# Nanobody substitutions against a Hyphomicrobiales surface antigen domain

The target is a surface antigen domain-containing protein from Hyphomicrobiales.

Target sequence: MSDDDQLVTGSLKPQPVALSVPTGDAPQGIATTDWAQAKVALDQALKSRDTGASMPWQNTITGARGTSTPLGALKDNGCRDFRIGVVDSTGEHWVQGEACRDGKGTTLSQVRVLGRA

Starting nanobody, numbered sequentially rather than by an antibody scheme: EVQLLESGGGEVQPGGSLRLSCAASGFSFRTGSNSWYRQAPGKQREWVSVIEFGGHTFYAESVKGRFTISRDNAKNTLYLQMSSLRAEDTAVYYCTSLDFGPSISPPSKLYWGQGTLVTVKP

This is the structural model for those sequences.
């Protein structure tokens, strides 16, 4: 098995999600295991009282690093906007979307890749 | 009028140091991610370093430990302190800014400077 099934780390969560990511779970150009780390950090940041605090993360297997940051205040629909930065061997990648928390966890929607360097 | 203006490039001996500056006008670094890229003659442009809007910094492995990125939001200026310079650091260095804007809904804007040449004498 090549690159995705033999490394069952940071794999997809079997959850009811409303994702609009065009290439599976991870945004285009971002490794699945890096995206998983970014999502864990986003969930941690969403639990924080510190509005706008960036939560750093790293993937020691791939060498990728980044930050996950909730943006603005909790909206009337119970969701917050977010921004995730991923730095890997190809450079920097930026992703924004909406994160909604409920009793089961965090659901991401409207996920989009921002301008690339 | 929107502008990124790099300065601080020049010739330096191996092992030497330079500090690059990038002053922004017409927009604020405060809401963006700011990066340095470089392009050596005949090579593809490569990412060097980034300071993201939350203040976290990241570096390409080739420069880690030798280069330091910083940002002064009050002066709207990005810096790259380069030390222990080597011949392979010779390149045109570009400042970039990814401006996310004040909210998530407007499209982000990517700005590039004109570049400043760094030459490390062989």

All structures and binding outcomes here are predictions drawn from a modelled interface, not measurements.

## Round 1: F58E

F58E, in the binder's CDR2, is predicted to be very harmful relative to the starting design. Phe58 lies against the target's Arg65, Gly66, Thr67 and Val87, whereas the glutamate variant cannot be placed reliably. Glutamate could in principle pair with Arg65, but this patch probably needs the broad, nonpolar face of a ring.

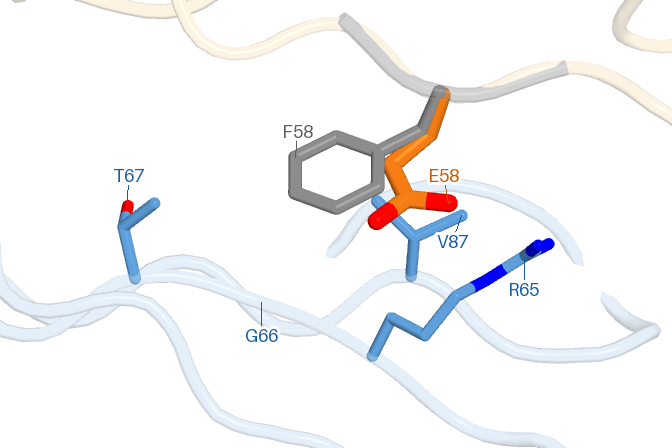
F58E laid onto the earlier pose, with the old side chain gray, the new one orange, and target Arg65, Gly66, Thr67 and Val87 blue. In every panel, a dashed line is a polar contact in that particular model; the text counts only contacts that most of the models share.

## Round 2: S35Y

With S35Y in CDR1 of the starting design, the modelled interface deteriorates sharply. The binder's small Ser35 forms a hydrogen bond with target Glu92, and no dependable pose emerges with tyrosine. Both side chains carry a hydroxyl, but the site likely lacks room for the larger one.

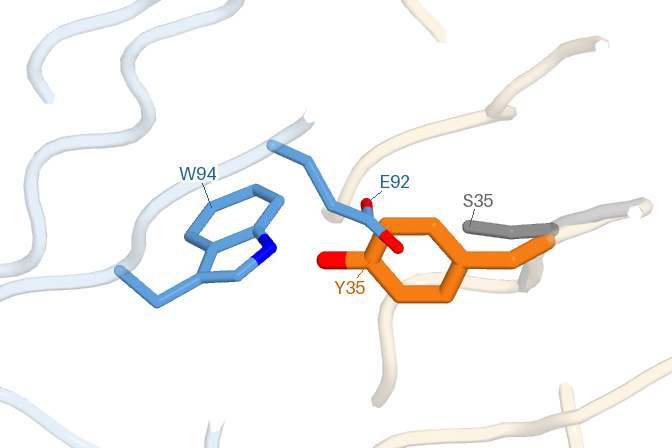
S35Y laid onto the earlier pose, beside target Glu92 and Trp94.

## Round 3: F58D

The CDR2 substitution F58D is predicted to destabilize the complex severely. Without the ring that covers target Arg65 to Thr67 and Val87, the binder's placement again becomes uncertain. Two acids of different length now fare alike, which suggests that the trouble lies in exchanging an aromatic surface for a charge.

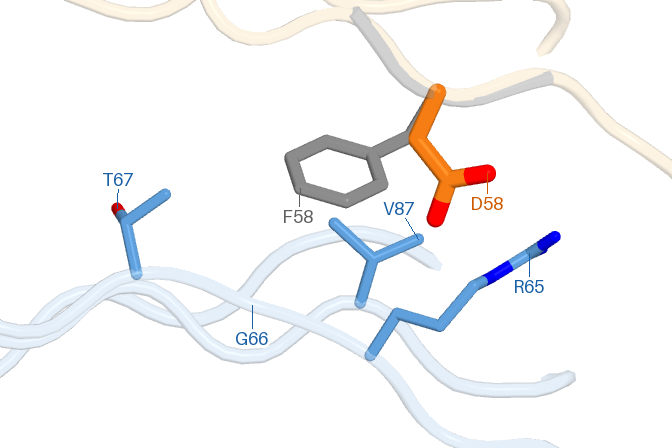
F58D overlaid on the earlier pose, with target Arg65, Gly66, Thr67 and Val87.

## Round 4: V50N

Predicted affinity decreases with V50N in CDR2. The binder's Val50 rests against target Glu92, and the asparagine variant yields no trustworthy arrangement. An amide in a sheltered position needs well-placed hydrogen-bond partners to repay the loss of water, and it may not find them here.

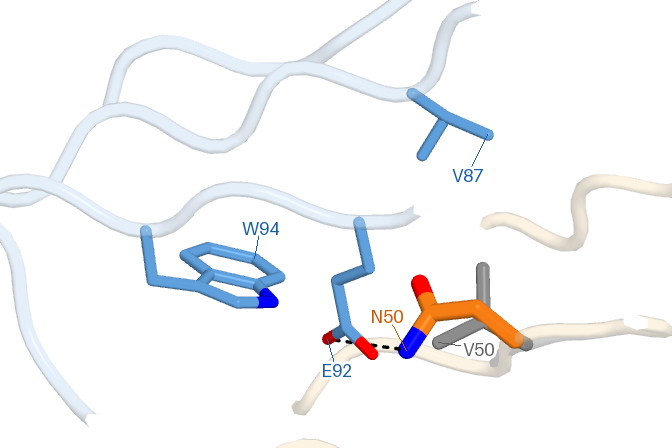
V50N near target Val87, Glu92 and Trp94.

## Round 5: F53R

The predicted effect of F53R, also in CDR2, is strongly negative. Binder Phe53 leans on target Arg83, while the arginine variant has no well-defined binding mode. Repulsion between the neighbouring positive charges is a plausible cause.

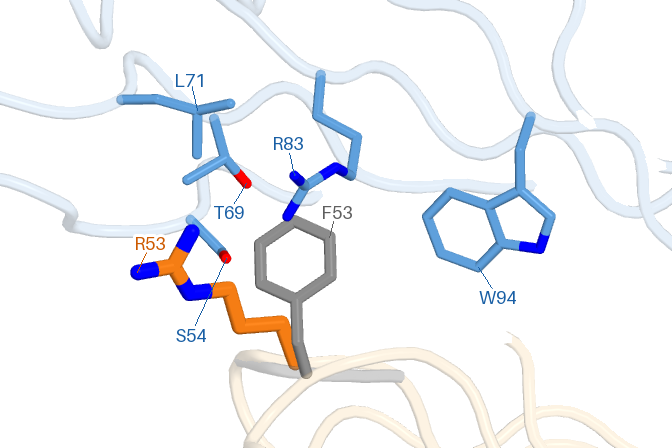
F53R laid onto the earlier pose, among target Ser54, Thr69, Leu71, Arg83 and Trp94.

## Round 6: T31E and H56L

Together, T31E in CDR1 and H56L in CDR2 are predicted to be harmful, so the starting design remains the best design so far. Binder Thr31 only grazes target Arg83, and binder His56 sits against target Pro56 and Thr67. The variant's pose is too uncertain to interpret, and the loss cannot be assigned to either substitution.

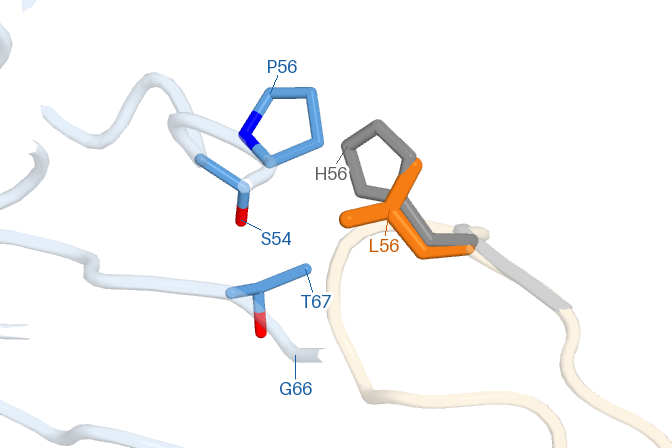
H56L overlaid on the earlier pose, with target Ser54, Pro56, Gly66 and Thr67.

## Round 7: F53D

F53D in CDR2 is predicted to be helpful and is carried forward. Where phenylalanine simply rests against target Arg83, aspartate forms a salt bridge with it. Binder Leu98 also gains contact with target Gly115. Given the opposite result for arginine at position 53, charge complementarity is the likely explanation.

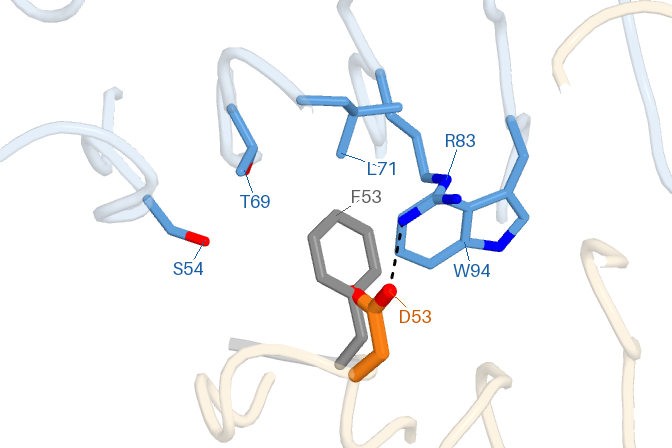
F53D with target Arg83 and nearby Ser54, Thr69, Leu71 and Trp94.

## Round 8: S35Y

S35Y, now made in the design carrying Asp53, is again predicted to be very harmful. Binder Ser35 hydrogen-bonds to target Glu92, and replacing it once more leaves the complex without a reliable pose. The change in CDR2 apparently does nothing to make room for a ring in CDR1.

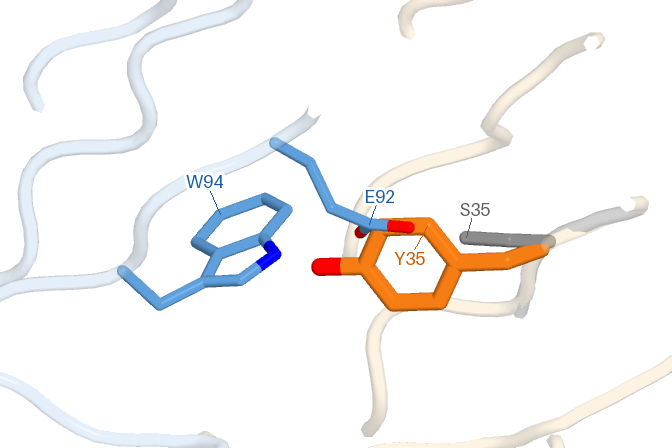
S35Y laid onto the preceding design's pose, next to target Glu92 and Trp94.

## Round 9: S35K and L98F

Predicted affinity decreases steeply when S35K in CDR1 is combined with L98F in CDR3. Beforehand, Ser35 bonds to target Glu92 and Leu98 touches target Trp94 and Gly115; afterwards, the binder cannot be positioned with confidence. Lysine may be too long despite a charge that complements Glu92, although the phenylalanine could also be responsible.

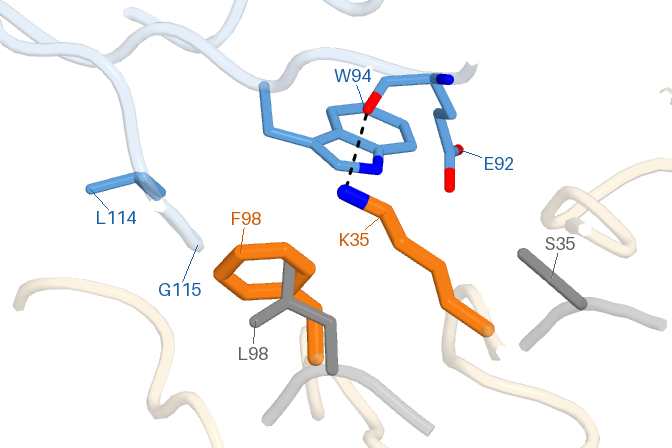
S35K and L98F with target Glu92, Trp94, Leu114 and Gly115.

## Round 10: S35T

S35T adds just a methyl group to CDR1 and is predicted to destabilize the complex greatly. Threonine keeps the hydrogen bond to target Glu92 and also presses against that residue. Binder Trp47 and Glu52 gain hydrogen bonds to target Glu92 and Thr67, respectively, while binder Phe58 loses contact with Thr67. These changes do not explain so large a penalty, though a tight space would fit every substitution tried at position 35.

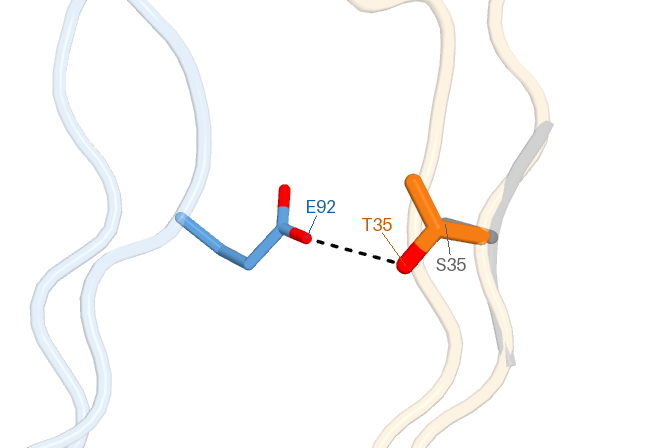
S35T beside target Glu92, with the old binder laid onto the new pose.

## Round 11: H56I

The modelled interface deteriorates with H56I in CDR2. Histidine touches target Ser54, Pro56 and Thr67, but isoleucine reaches only Pro56 and Thr67. Elsewhere, binder Glu52 gains a hydrogen bond to target Thr67, and binder Leu98 parts from target Gly115. A flat, polar ring may suit this spot better than a branched hydrocarbon, which is also consistent with the round containing H56L.

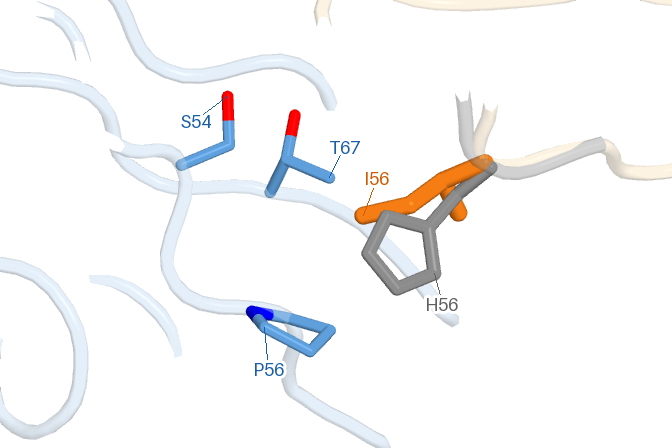
H56I near target Ser54, Pro56 and Thr67, with the old binder laid onto the new pose.

## Round 12: F100M

F100M in CDR3 has a negative predicted effect. Phenylalanine spans target Arg83, Trp94 and Leu114, and methionine gives up Leu114. The salt bridge from binder Asp53 to Arg83 is among the other losses, despite new CDR3 contacts with target Asp81, Arg112 and Leu114. The rigid ring probably organizes this region better than a flexible chain does.

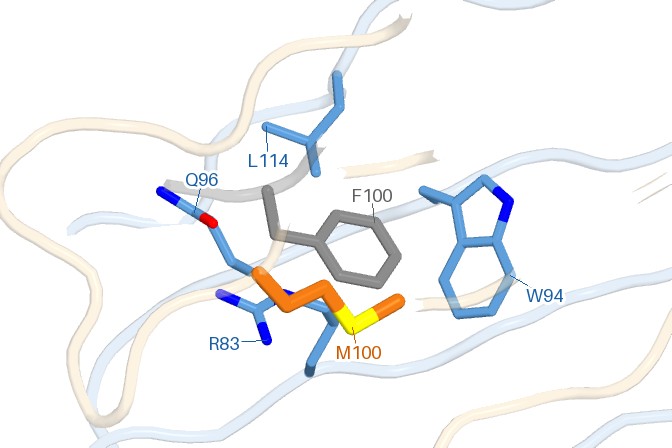
F100M among target Arg83, Trp94, Gln96 and Leu114.

## Round 13: P107D

P107D in CDR3 is predicted to be harmless but brings no gain, and it is not kept. Neither proline nor aspartate makes a lasting contact with the target, which may explain the tolerance. The pose shifts and binder Leu110 meets target Arg116, without evident benefit.

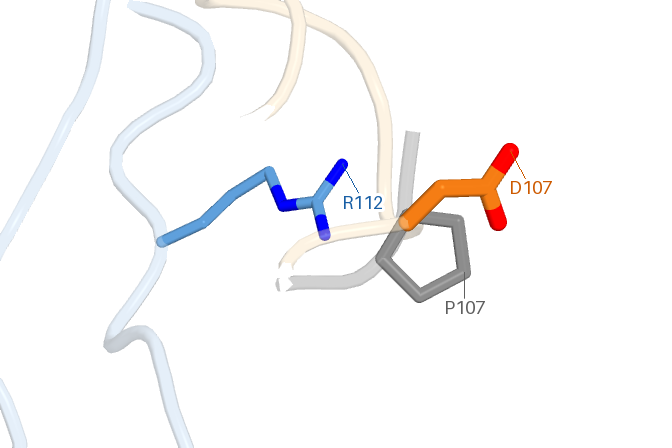
P107D shown with target Arg112.

## Round 14: P106D

Predicted affinity is essentially unchanged by the neighbouring substitution P106D. Binder Pro106 only brushes target Arg112, and aspartate finds no steady partner. A hydrogen bond from binder Glu52 to target Thr67 and a contact from binder Leu110 to target Arg116 appear without altering the outcome. The best design so far still carries only F53D.

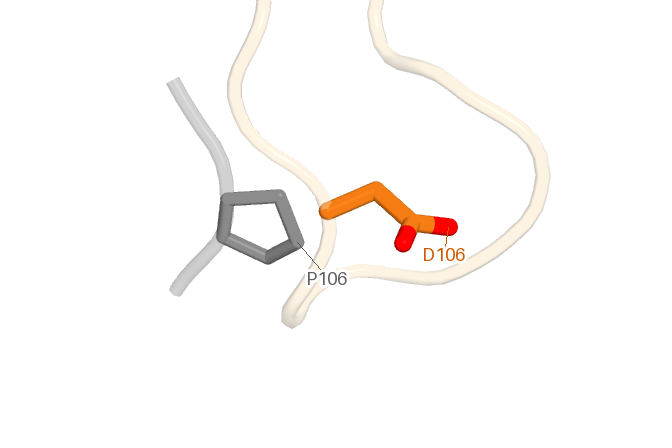
P106D, with no target residue close enough to be drawn.

## Round 15: E52M

With E52M in CDR2, the modelled interface improves greatly, and the substitution is kept alongside F53D. In the preceding design, Glu52 touches only target Trp94. Methionine retains that contact and extends across target Gly66, Thr67, Gly85, Val86 and Val87. Because glycines have no side chains, they plausibly leave a shallow hollow in these strands, which a flexible, nonpolar chain can fill without burying a charge.

Binder Asp53 also gains a backbone hydrogen bond to target Ser54 and a contact with target Thr69. Contacts with target Gly91, Glu92 and Gly115 are lost from binder Trp47, Val50 and Leu98, respectively.

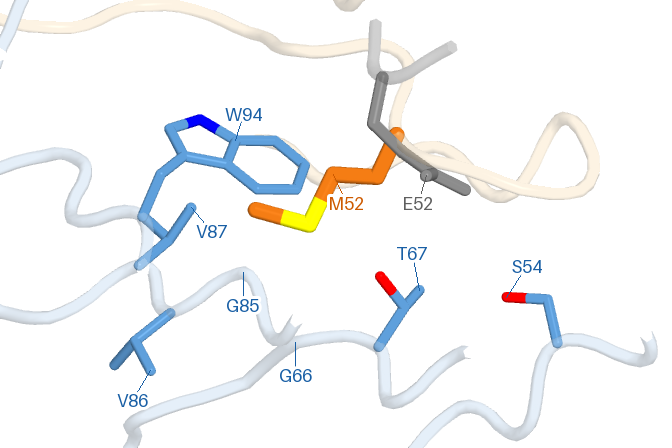
E52M with target Ser54, Gly66, Thr67, Gly85, Val86, Val87 and Trp94.

## Round 16: M52F

At the same position, M52F is predicted to be very harmful, so methionine stays. The ring still meets target Gly66, Thr67, Gly85 and Trp94 but misses Val86 and Val87. Binder Tyr37 loses its hydrogen bond to target Glu92, and binder Asp53 loses its links to target Ser54 and Thr69. A rigid ring may follow this surface less closely than methionine and disturb other contacts as it settles.

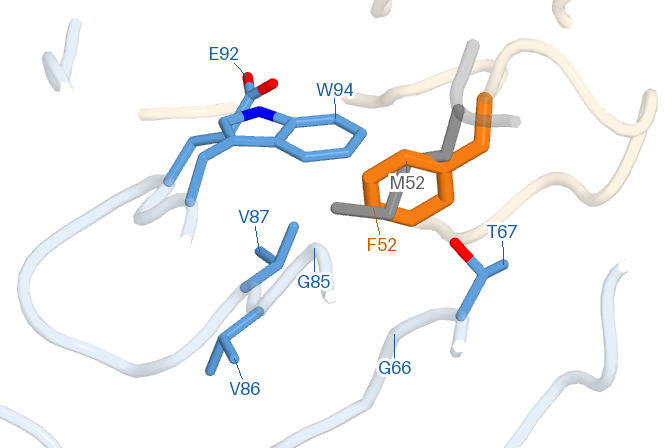
M52F with target Gly66, Thr67, Gly85, Val86, Val87, Glu92 and Trp94.

## Round 17: L98R and P106E

The CDR3 pair L98R and P106E is predicted to stabilize the complex, and both join the best design so far. Arg98 keeps leucine's contact with target Trp94, adds target Leu114 and hydrogen-bonds to the backbone of target Gly115. Arginine suits such a site in principle, having a hydrocarbon stem for packing and a tip that donates hydrogen bonds.

Glu106 replaces proline's glancing contact with a backbone hydrogen bond to target Arg112. Binder Ile104 gains one to Arg112 too, while binder Met52 loses touch with target Val87. Neither substitution is tested alone, so the credit belongs to the pair.

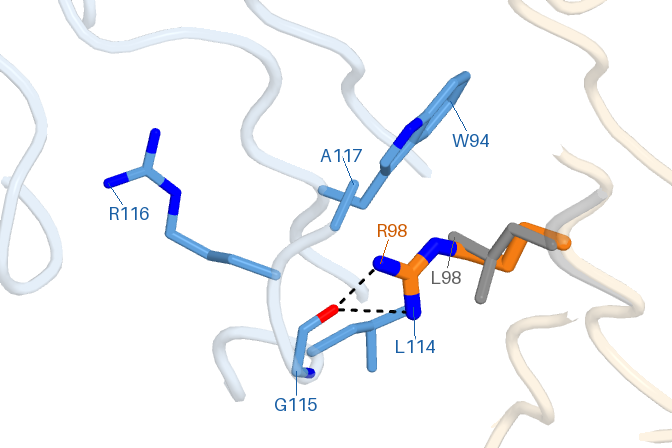
L98R beside target Trp94, Leu114, Gly115, Arg116 and Ala117.

## Round 18: M52Y and S108L

The predicted effect of M52Y in CDR2 with S108L in CDR3 is neutral, and neither is kept. Tyr52 loses methionine's contact with target Val86, whereas Leu108 lies against target Trp94 and Leu114, where serine only skims Leu114. Binder Ser33, His56 and Arg98 gain contacts, but binder Asp53 loses target Thr69 and the salt bridge to target Arg83, and binder Phe58 loses target Thr67. Extra packing from leucine may offset a cost from the ring, though the two effects cannot be separated.

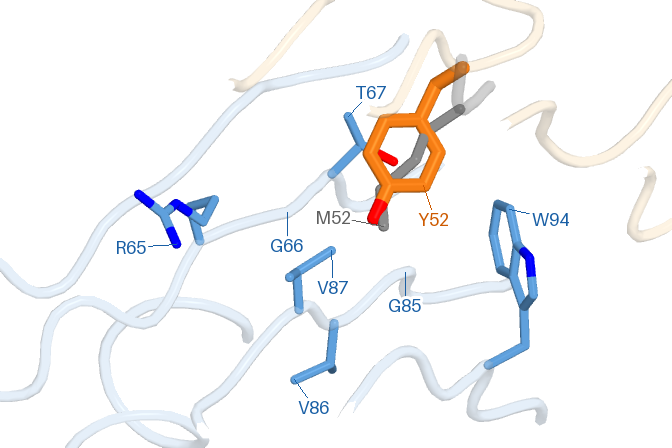
M52Y with target Arg65, Gly66, Thr67, Gly85, Val86, Val87 and Trp94.

## Round 19: Y59D

Y59D in CDR2 leaves predicted affinity about the same and is not carried forward. Tyrosine and aspartate both make a backbone hydrogen bond to target Arg65, which probably explains why the side chain matters little. Binder Val50 regains contact with target Glu92, to no clear advantage.

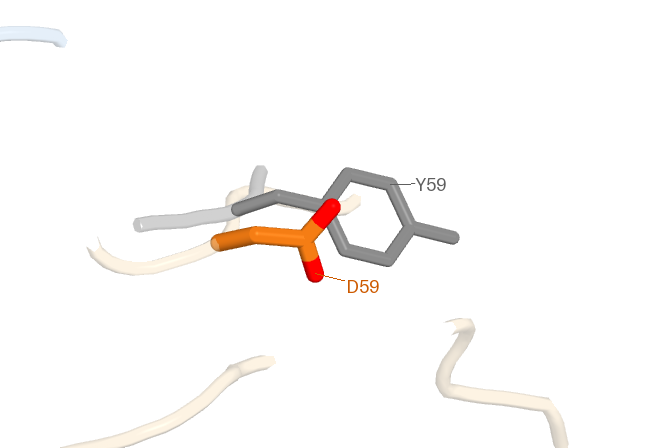
Y59D, with no target residue near enough to appear.

## The final design

The best design overall comes from round 17 and carries E52M, F53D, L98R and P106E. Its interface is modelled with confidence, and its predicted affinity is far higher than that of the starting design.

Final sequence: EVQLLESGGGEVQPGGSLRLSCAASGFSFRTGSNSWYRQAPGKQREWVSVIMDGGHTFYAESVKGRFTISRDNAKNTLYLQMSSLRAEDTAVYYCTSRDFGPSISEPSKLYWGQGTLVTVKP

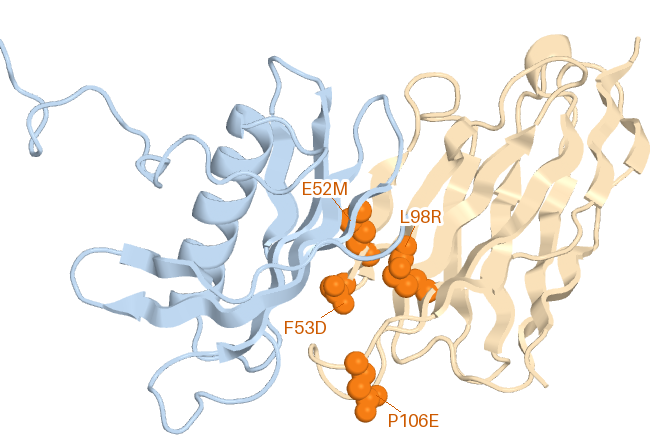
The whole final complex, with the target pale blue, the binder pale orange and the side chains that differ from the start as orange spheres.

## What this target wants from a binder

In CDR2, the predictions favor flexible, nonpolar methionine at position 52, over target Gly66 and Gly85, and aspartate at 53, opposite target Arg83. They also favor keeping the binder's rings: His56 against target Pro56 and Thr67, Phe58 along target Arg65 to Thr67, and Phe100 across target Arg83, Trp94 and Leu114. Near target Glu92, the preferred arrangement retains binder Val50 and the small Ser35, with framework Tyr37 also supplying a hydrogen bond. In CDR3, Arg98 and Glu106 are favored as a pair, engaging the target loop from Arg112 to Gly115.

The same predictions argue against enlarging binder residue 35, even to threonine. They also disfavor acids at 58, arginine at 53, asparagine at 50, isoleucine at 56, methionine at 100, and glutamate or phenylalanine at 52. Aspartate is tolerated but adds nothing at 59, 106 or 107, so negative charge is best placed where the modelled side chain reaches a target arginine directly, as it does at 53.